Student: The target is a bacterial DUF190 domain-containing protein: MTGIYLKFYVHEHHQHHGILLYEWLLERAKKLGIHGGSAFRAIAGFGQHGVLHEDHFFELAGNLPVEVVFMVSDEEAAQLLELIRQEKMHIFYVKIPAEYGVSNGE

The starting minibinder is: SMKILKFKINGHEEYFPLPEGGVIEFGQVDAPFKLEWKDNILELHKPDGKIKRFKIKNEEDGRKAAREIFREMREDVKDNPDFAYFFLALQ

The predicted pose of the binder on its target:
Amino acid sequence: MTGIYLKFYVHEHHQHHGILLYEWLLERAKKLGIHGGSAFRAIAGFGQHGVLHEDHFFELAGNLPVEVVFMVSDEEAAQLLELIRQEKMHIFYVKIPAEYGVSNGE
Amino acid sequence: SMKILKFKINGHEEYFPLPEGGVIEFGQVDAPFKLEWKDNILELHKPDGKIKRFKIKNEEDGRKAAREIFREMREDVKDNPDFAYFFLALQ
């Protein structure tokens, strides 16, 4: 099957309408009929810290993002992104063409 | 030909395949960027409708392109301290 790998990067404590944003994303995706999604948090991580003005990379050590991932159709991706846009939220996302299927040991 | 696009987001490195003719859409939902790869040209589609093209023949070209793309994105993310930066690595 072909579809969309859709990933959102949200702050773990960020709230929307009084609930955690990653929870909101999962609940709204479910309401749209999306079959599944997962929220991931890195247990540990590192990065290069650049605080110099010419090499500045904004990086939050120890407060890693929650990654919310969906494998969706083009239509489902568009519906979810439009919902986020209507809510006027500023969520960084990546949308990538993907091929997926069932691999349950058959 | 397929290339591997390396993102660095909030200190984490992400690797995404970008096949010939492939498009990766990213950024802010109301103002997305798109990267398209074809014929050794990396095409950046900016939210304002402008397009920048980078001819990529080697890793140095990829690094230069990544720095220019980062500069273009910096204005979109300056108010979001959690936004990561972009790094391009080509295979």

All structures here are computed, and so is every verdict on whether a change strengthens, weakens or maintains binding; nothing is measured.

What does the first round, p.Asn10His+p.Phe70Trp in the binder, do?

Tutor: Predicted binding stays about level. The binder's His10 rests against target Pro65, as the loop's asparagine did. Its helix residue Trp70 reaches target Phe57, where the smaller phenylalanine had no lasting contact, but the pair brings no net gain.

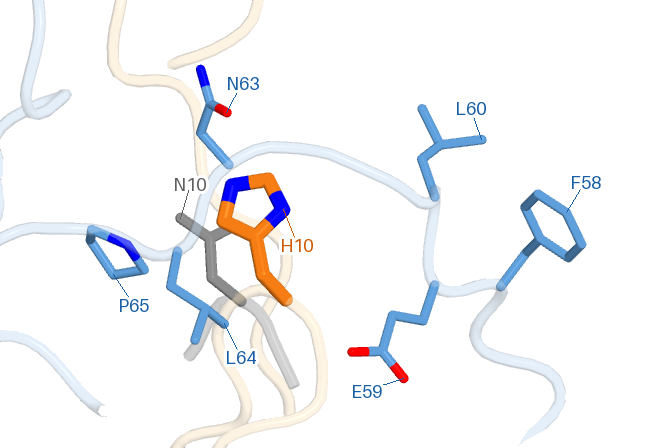
The p.Asn10His swap near target Leu64 and Pro65, with the old side chain gray, the new one orange and target residues blue. The close-ups each come from a single predicted structure, whose polar contacts are dashed; the discussion ignores those that don't recur across predictions.

Student: And p.Ile9Val+p.Tyr85Leu?

Tutor: The modelled interaction is essentially unchanged. In the binder's first strand, Ile9 lies against target Tyr9 and Phe92, which the shorter valine fails to hold. Leu85 gives up the tyrosine's faint contact with target Gln48. These contacts appear dispensable, and the starting design remains the parent.

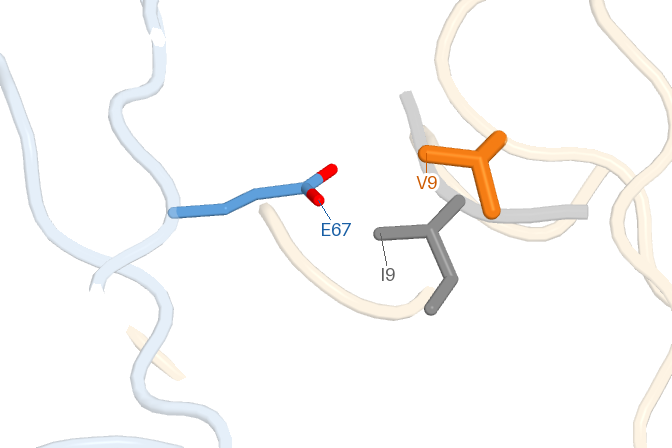
The p.Ile9Val swap with target Glu67, the old binder overlaid on the new pose.

Student: What about p.Glu14Gln?

Tutor: It is expected to make little difference. Glu14, in the binder's second strand, forms a salt bridge with target Lys7 but sits near the negative target Glu67. Neutral glutamine hydrogen-bonds to Lys7 instead, so losing an attraction and a repulsion may roughly cancel.

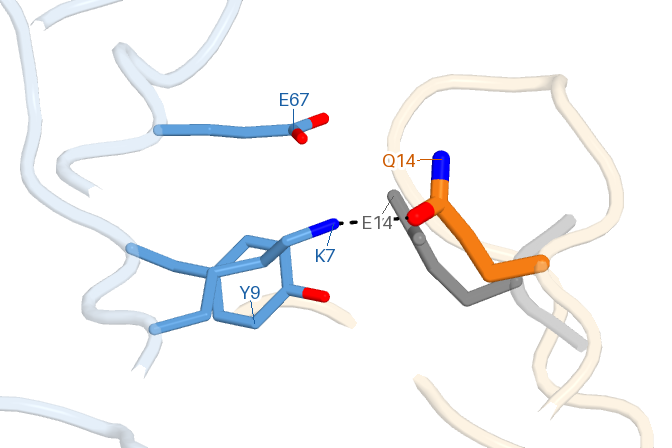
The p.Glu14Gln swap beside target Lys7, Tyr9 and Glu67.

Student: How does p.Phe26Tyr fare?

Tutor: It is predicted to bind worse. Phe26, in the binder's third strand, covers target Phe92 and Val94. Tyrosine keeps only Phe92, and the pose moves, bringing binder Asp30 against target Arg85. The added hydroxyl probably suits this hydrophobic patch poorly.

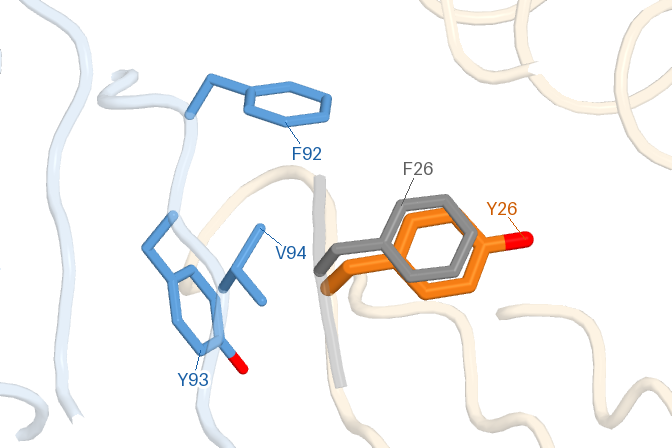
The p.Phe26Tyr swap with target Phe92, Tyr93 and Val94.

Student: What happens with p.Glu25Asp+p.Asp82Glu?

Tutor: The modelled interaction gets weaker, and the binder cannot be placed reliably. In the parent, Glu25 hydrogen-bonds to target Tyr93, lies against it and Lys95, and pairs its backbone with that lysine. The binder's loop residue Asp82 hydrogen-bonds to target His11. Both swaps keep the charge but alter the reach, and either could be responsible.

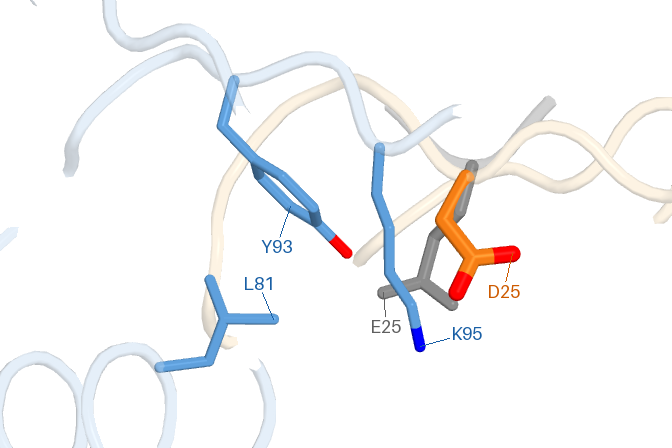
The p.Glu25Asp swap near target Tyr93 and Lys95.

Student: And p.Glu14Asp?

Tutor: This is expected to be a stronger binder, and it becomes the parent. Asp14 keeps the salt bridge to target Lys7 and now touches and hydrogen-bonds to target Tyr9, though Glu67 is still close. Binder Ile24 also gains contact with target Val94. Since glutamine made no difference, the shorter reach plausibly matters, placing the carboxylate where it serves both Lys7 and Tyr9.

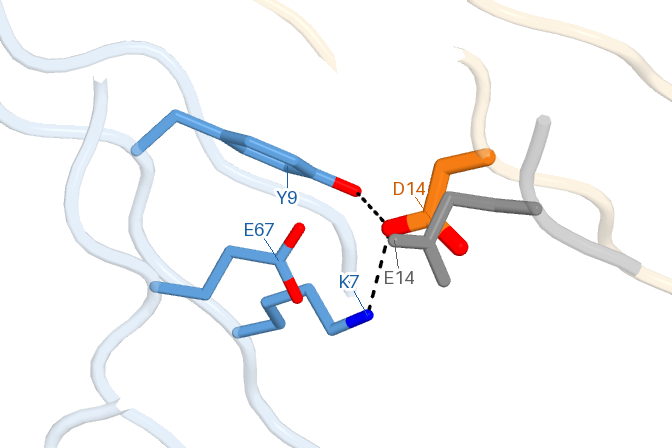
The p.Glu14Asp swap among target Lys7, Tyr9 and Glu67.

Student: What comes of p.Gly11Tyr+p.Glu13Ser?

Tutor: Expected binding holds steady, so the parent stays. The binder's Tyr11 reaches target Glu59 from a loop where glycine held nothing. Its Ser13 hydrogen-bonds to target Glu67, replacing glutamate's contacts with Gly47 and the Gln48 backbone. The pose shifts: binder Phe7 trades target Phe92 for Ile96, binder Phe16 meets target Tyr5, and Asp14 loses its bonds to Lys7 and Tyr9. Gains and losses seem to balance.

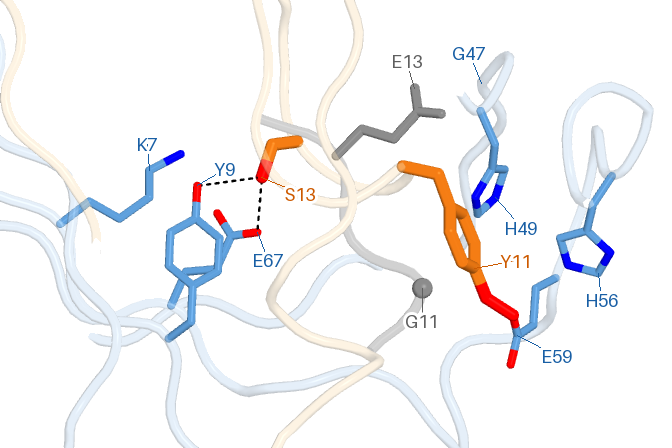
The p.Gly11Tyr+p.Glu13Ser swaps with target Lys7, Glu59 and Glu67, the old binder overlaid on the new pose.

Student: What about p.Phe16Met+p.Val23Ile?

Tutor: The pair is expected to hurt. Phe16, in the binder's second strand, spans target Val94 and Ile96, whereas methionine holds only Val94. Binder Phe7 leaves target Phe92 and Val94 for Tyr9, and binder Ile24 loses Val94. Residue 23 just grazes target Pro97 either way, so the missing ring is the likelier cause, though it isn't tested alone.

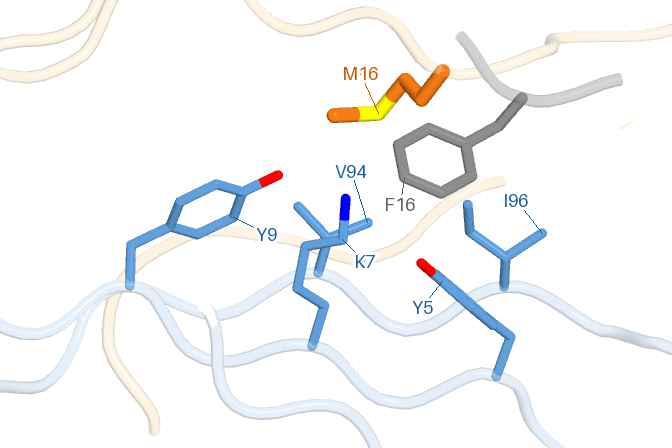
The p.Phe16Met swap near target Val94 and Ile96.

Student: How about p.Lys6Ala+p.Phe26Arg?

Tutor: Predicted binding is far worse, with no trustworthy placement of the binder. Its Lys6 only brushes target Gln48 in the parent, while Phe26 covers target Phe92 and Val94. A charge on that nonpolar surface is the likely problem, consistent with the tyrosine result, but the alanine may contribute.

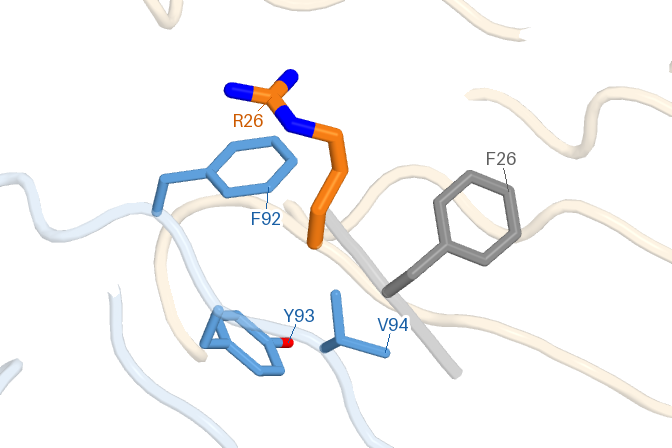
The p.Phe26Arg swap with target Phe92, Tyr93 and Val94.

Student: And p.Lys8Arg+p.Gln28Asp?

Tutor: The modelled interaction gets stronger, and both swaps enter the parent. In the binder's first strand, Arg8 reaches target Gly47, where lysine had no persistent partner. In the loop after the third strand, Asp28 stays against target His90 and hydrogen-bonds to it, replacing glutamine's bond to the target Ile91 backbone. A carboxylate is a good acceptor for histidine, but the credit can't be divided between the swaps.

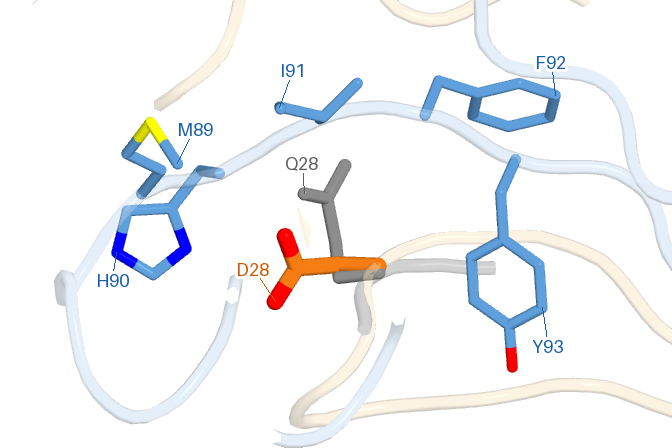
The p.Gln28Asp swap beside target His90 and Ile91.

Student: What does p.Ile9Val do alone on this parent?

Tutor: It is about equal by the score. Valine keeps target Tyr9 but loses Phe92. Meanwhile binder Asn10 hydrogen-bonds to target His11, and binder Asp30 forms a salt bridge with target Arg85. Those may compensate, or isoleucine's extra carbon may simply matter little.

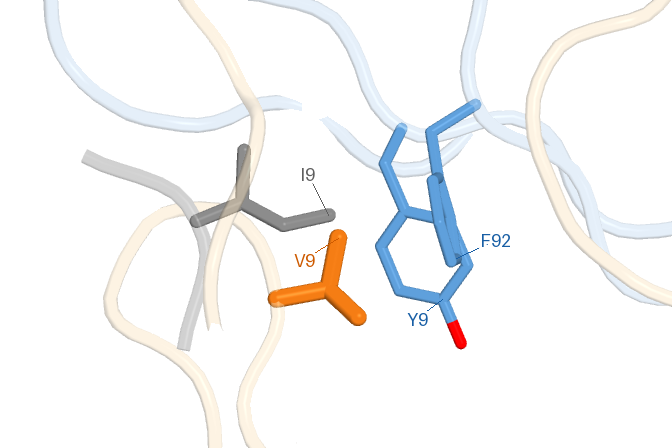
The p.Ile9Val swap with target Tyr9 and Phe92.

Student: What about p.Glu13Ala+p.Tyr85Asn?

Tutor: No real change in binding is predicted. In this parent, Glu13 only skims target Phe46, Gly47 and Gln48, and alanine still skims Phe46. Binder residue 85 stays unengaged. Binder Pro32 gains target Tyr93 while Phe26 loses target Phe92, so even that contact can lapse without evident cost.

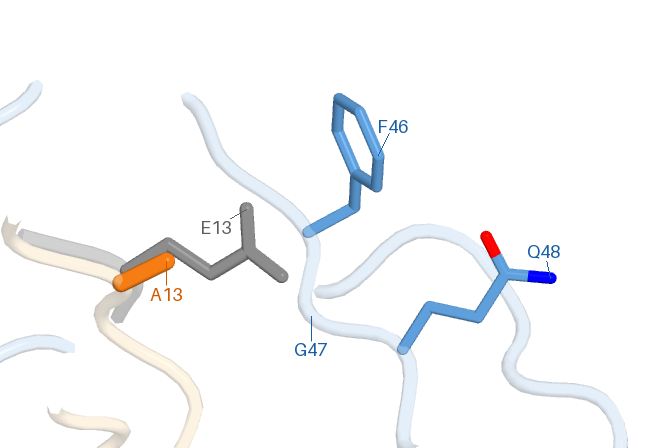
The p.Glu13Ala swap near target Phe46, Gly47 and Gln48.

Student: And p.Arg8Met+p.Glu25Arg?

Tutor: The pair is expected neither to help nor to hurt. Met8 loses arginine's contact with target Gly47. Arg25 gives up glutamate's contacts with target Tyr93 and its salt bridge to target Lys95, yet still lies along that lysine and keeps the backbone hydrogen bond. Tolerating a charge reversal suggests that strand pairing, perhaps aided by a long side chain, matters more here than charge.

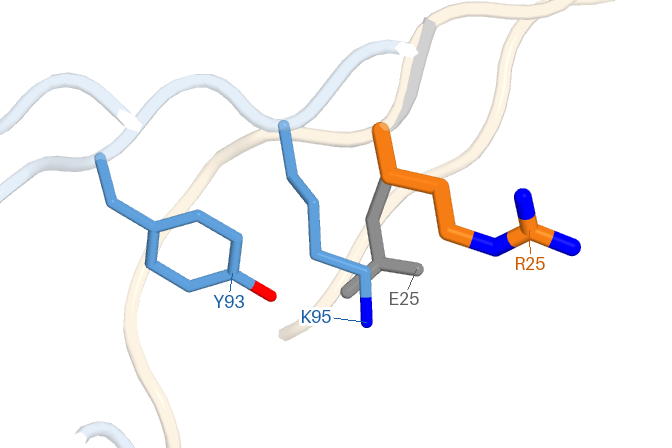
The p.Glu25Arg swap beside target Tyr93 and Lys95.

Student: How does p.Ile9Trp turn out?

Tutor: Modelled binding is much the same. The large ring retains target Tyr9 and Phe92 and adds Val10, His11 and Pro65, while binder Ile24 loses target Val94. Together with valine, this suggests the site accepts hydrophobic residues of varied size without rewarding bulk.

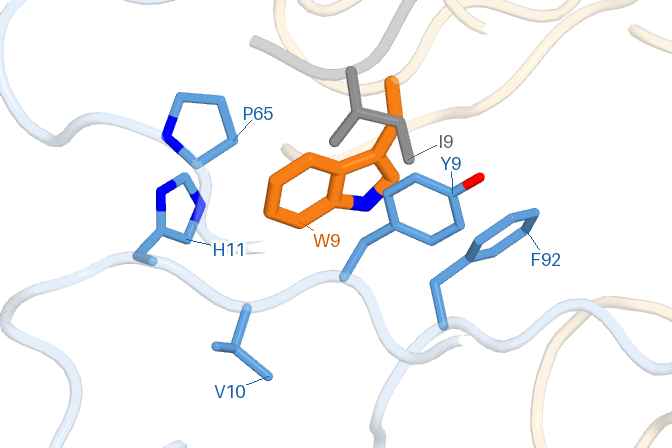
The p.Ile9Trp swap among target Tyr9, Val10, His11, Pro65 and Phe92.

Student: What of p.Arg74Thr+p.Phe87Tyr?

Tutor: Again the prediction hardly moves. Binder residue 74, in the helix, has no lasting target contact in either form. Tyr87, in a late binder strand, reaches target Val51 where phenylalanine was unengaged, while binder His12 no longer rests against target Glu67. That exchange appears roughly even.

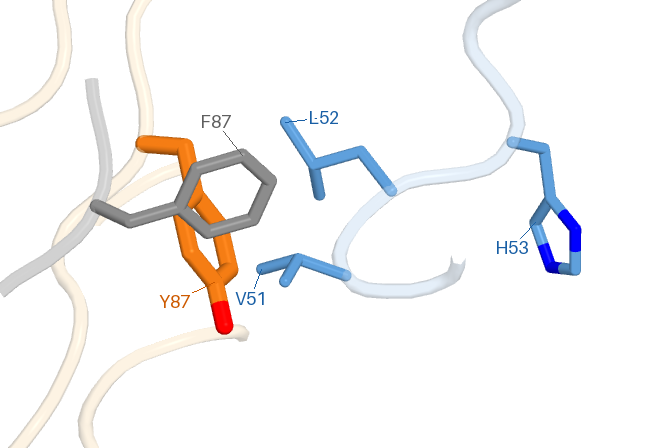
The p.Phe87Tyr swap near target Val51, Leu52 and His53.

Student: And p.His12Glu?

Tutor: It is expected to be a weaker binder. His12, in the binder's second strand, sits against target Pro65 and Glu67 and hydrogen-bonds to the latter. Glutamate loses these contacts and merely brushes target Phe46. The pose moves, and binder Phe7 and Ile24 both leave target Val94. Replacing a hydrogen-bond donor with a negative charge probably turns Glu67 from a partner into a source of repulsion.

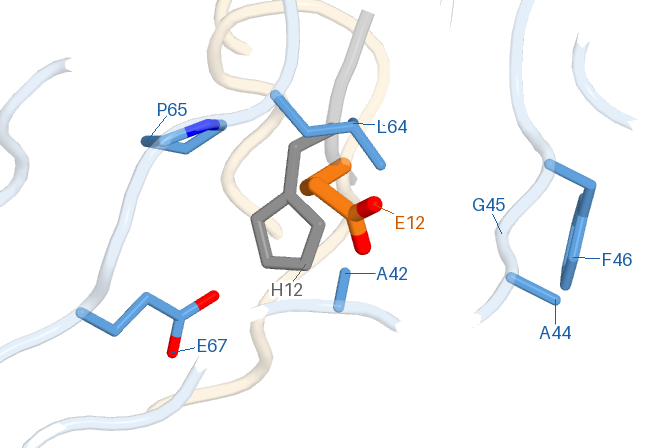
The p.His12Glu swap with target Phe46, Pro65 and Glu67.

Student: What does p.Phe7Leu do?

Tutor: Predicted affinity is about unchanged. In the binder's first strand, Phe7 contacts target Phe92 and Val94, whereas leucine contacts Phe92 and Tyr9. Binder Ile24 also loses Val94. A nonpolar side chain seems sufficient here, even without a ring.

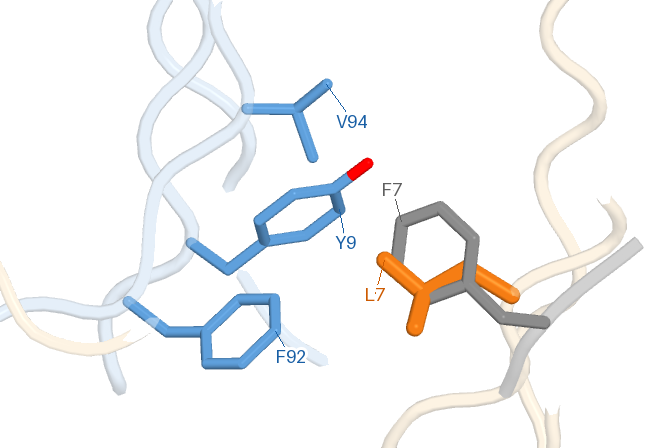
The p.Phe7Leu swap among target Tyr9, Phe92 and Val94.

Student: And p.Asn10Met+p.Val77Leu?

Tutor: This design is superior by the score and becomes the parent. Binder Asn10 only grazes target His11, Glu59, Asn63 and Leu64, but methionine settles against target Tyr9, Val10, His11 and Pro65. A flexible nonpolar chain may fill that space better than asparagine or the earlier histidine. Helix residue 77 has no stable target contact before or after, so Met10 is the likelier source, although Leu77 could act through the binder's own fold.

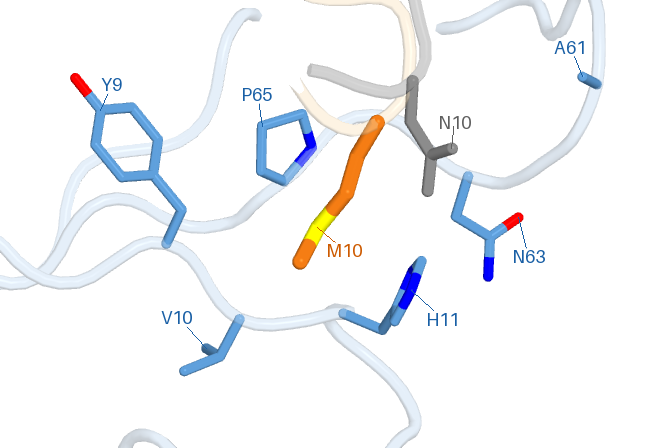
The p.Asn10Met swap with target Tyr9, Val10, His11 and Pro65.

Student: Which design is best overall?

Tutor: That one, carrying p.Lys8Arg+p.Asn10Met+p.Glu14Asp+p.Gln28Asp+p.Val77Leu. It is predicted to bind far better than the start, with a confidently modelled interface.

Its sequence is: SMKILKFRIMGHEDYFPLPEGGVIEFGDVDAPFKLEWKDNILELHKPDGKIKRFKIKNEEDGRKAAREIFREMREDLKDNPDFAYFFLALQ

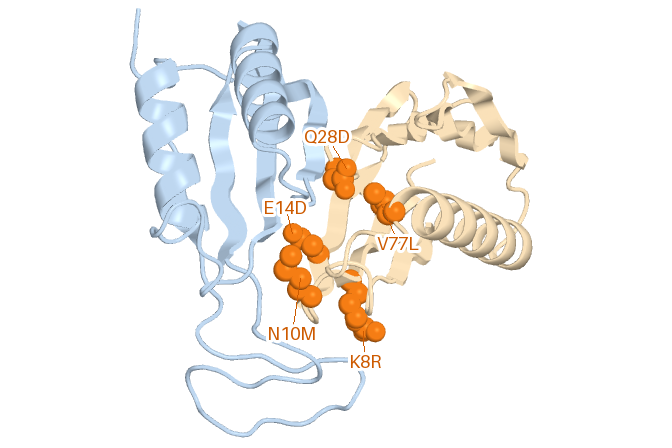
The final complex, with the target pale blue, the binder pale orange and side chains that differ from the start as orange spheres.

Student: So what does this target want from a binder?

Tutor: The predictions favor pairing with an exposed strand and covering the hydrophobic surface beside it. Binder Glu25 and Gly27 make backbone hydrogen bonds to target Lys95 and Tyr93. Binder Phe7, Ile9, Phe16, Ile24, Phe26, Phe83 and Phe86 share the patch formed by target Phe92, Val94 and Ile96, and binder Val29 meets the target helix at Leu81, Ile84 and Arg85. Phenylalanine is favored at binder position 26 and probably at 16, while 7 and 9 accept other nonpolar residues. Methionine appears to suit position 10.

Around that patch, they favor well-placed polar partners: binder Asp14 for target Lys7 and Tyr9, binder His12 for target Glu67 and, less certainly, binder Asp28 for target His90 and Asp82 for target His11. Binder positions 13 and 85 look permissive, and extra contacts alone do not ensure a predicted gain. The changes to avoid in the binder are a hydroxyl or charge at 26, an acid at 12, and shortening Glu25 while lengthening Asp82.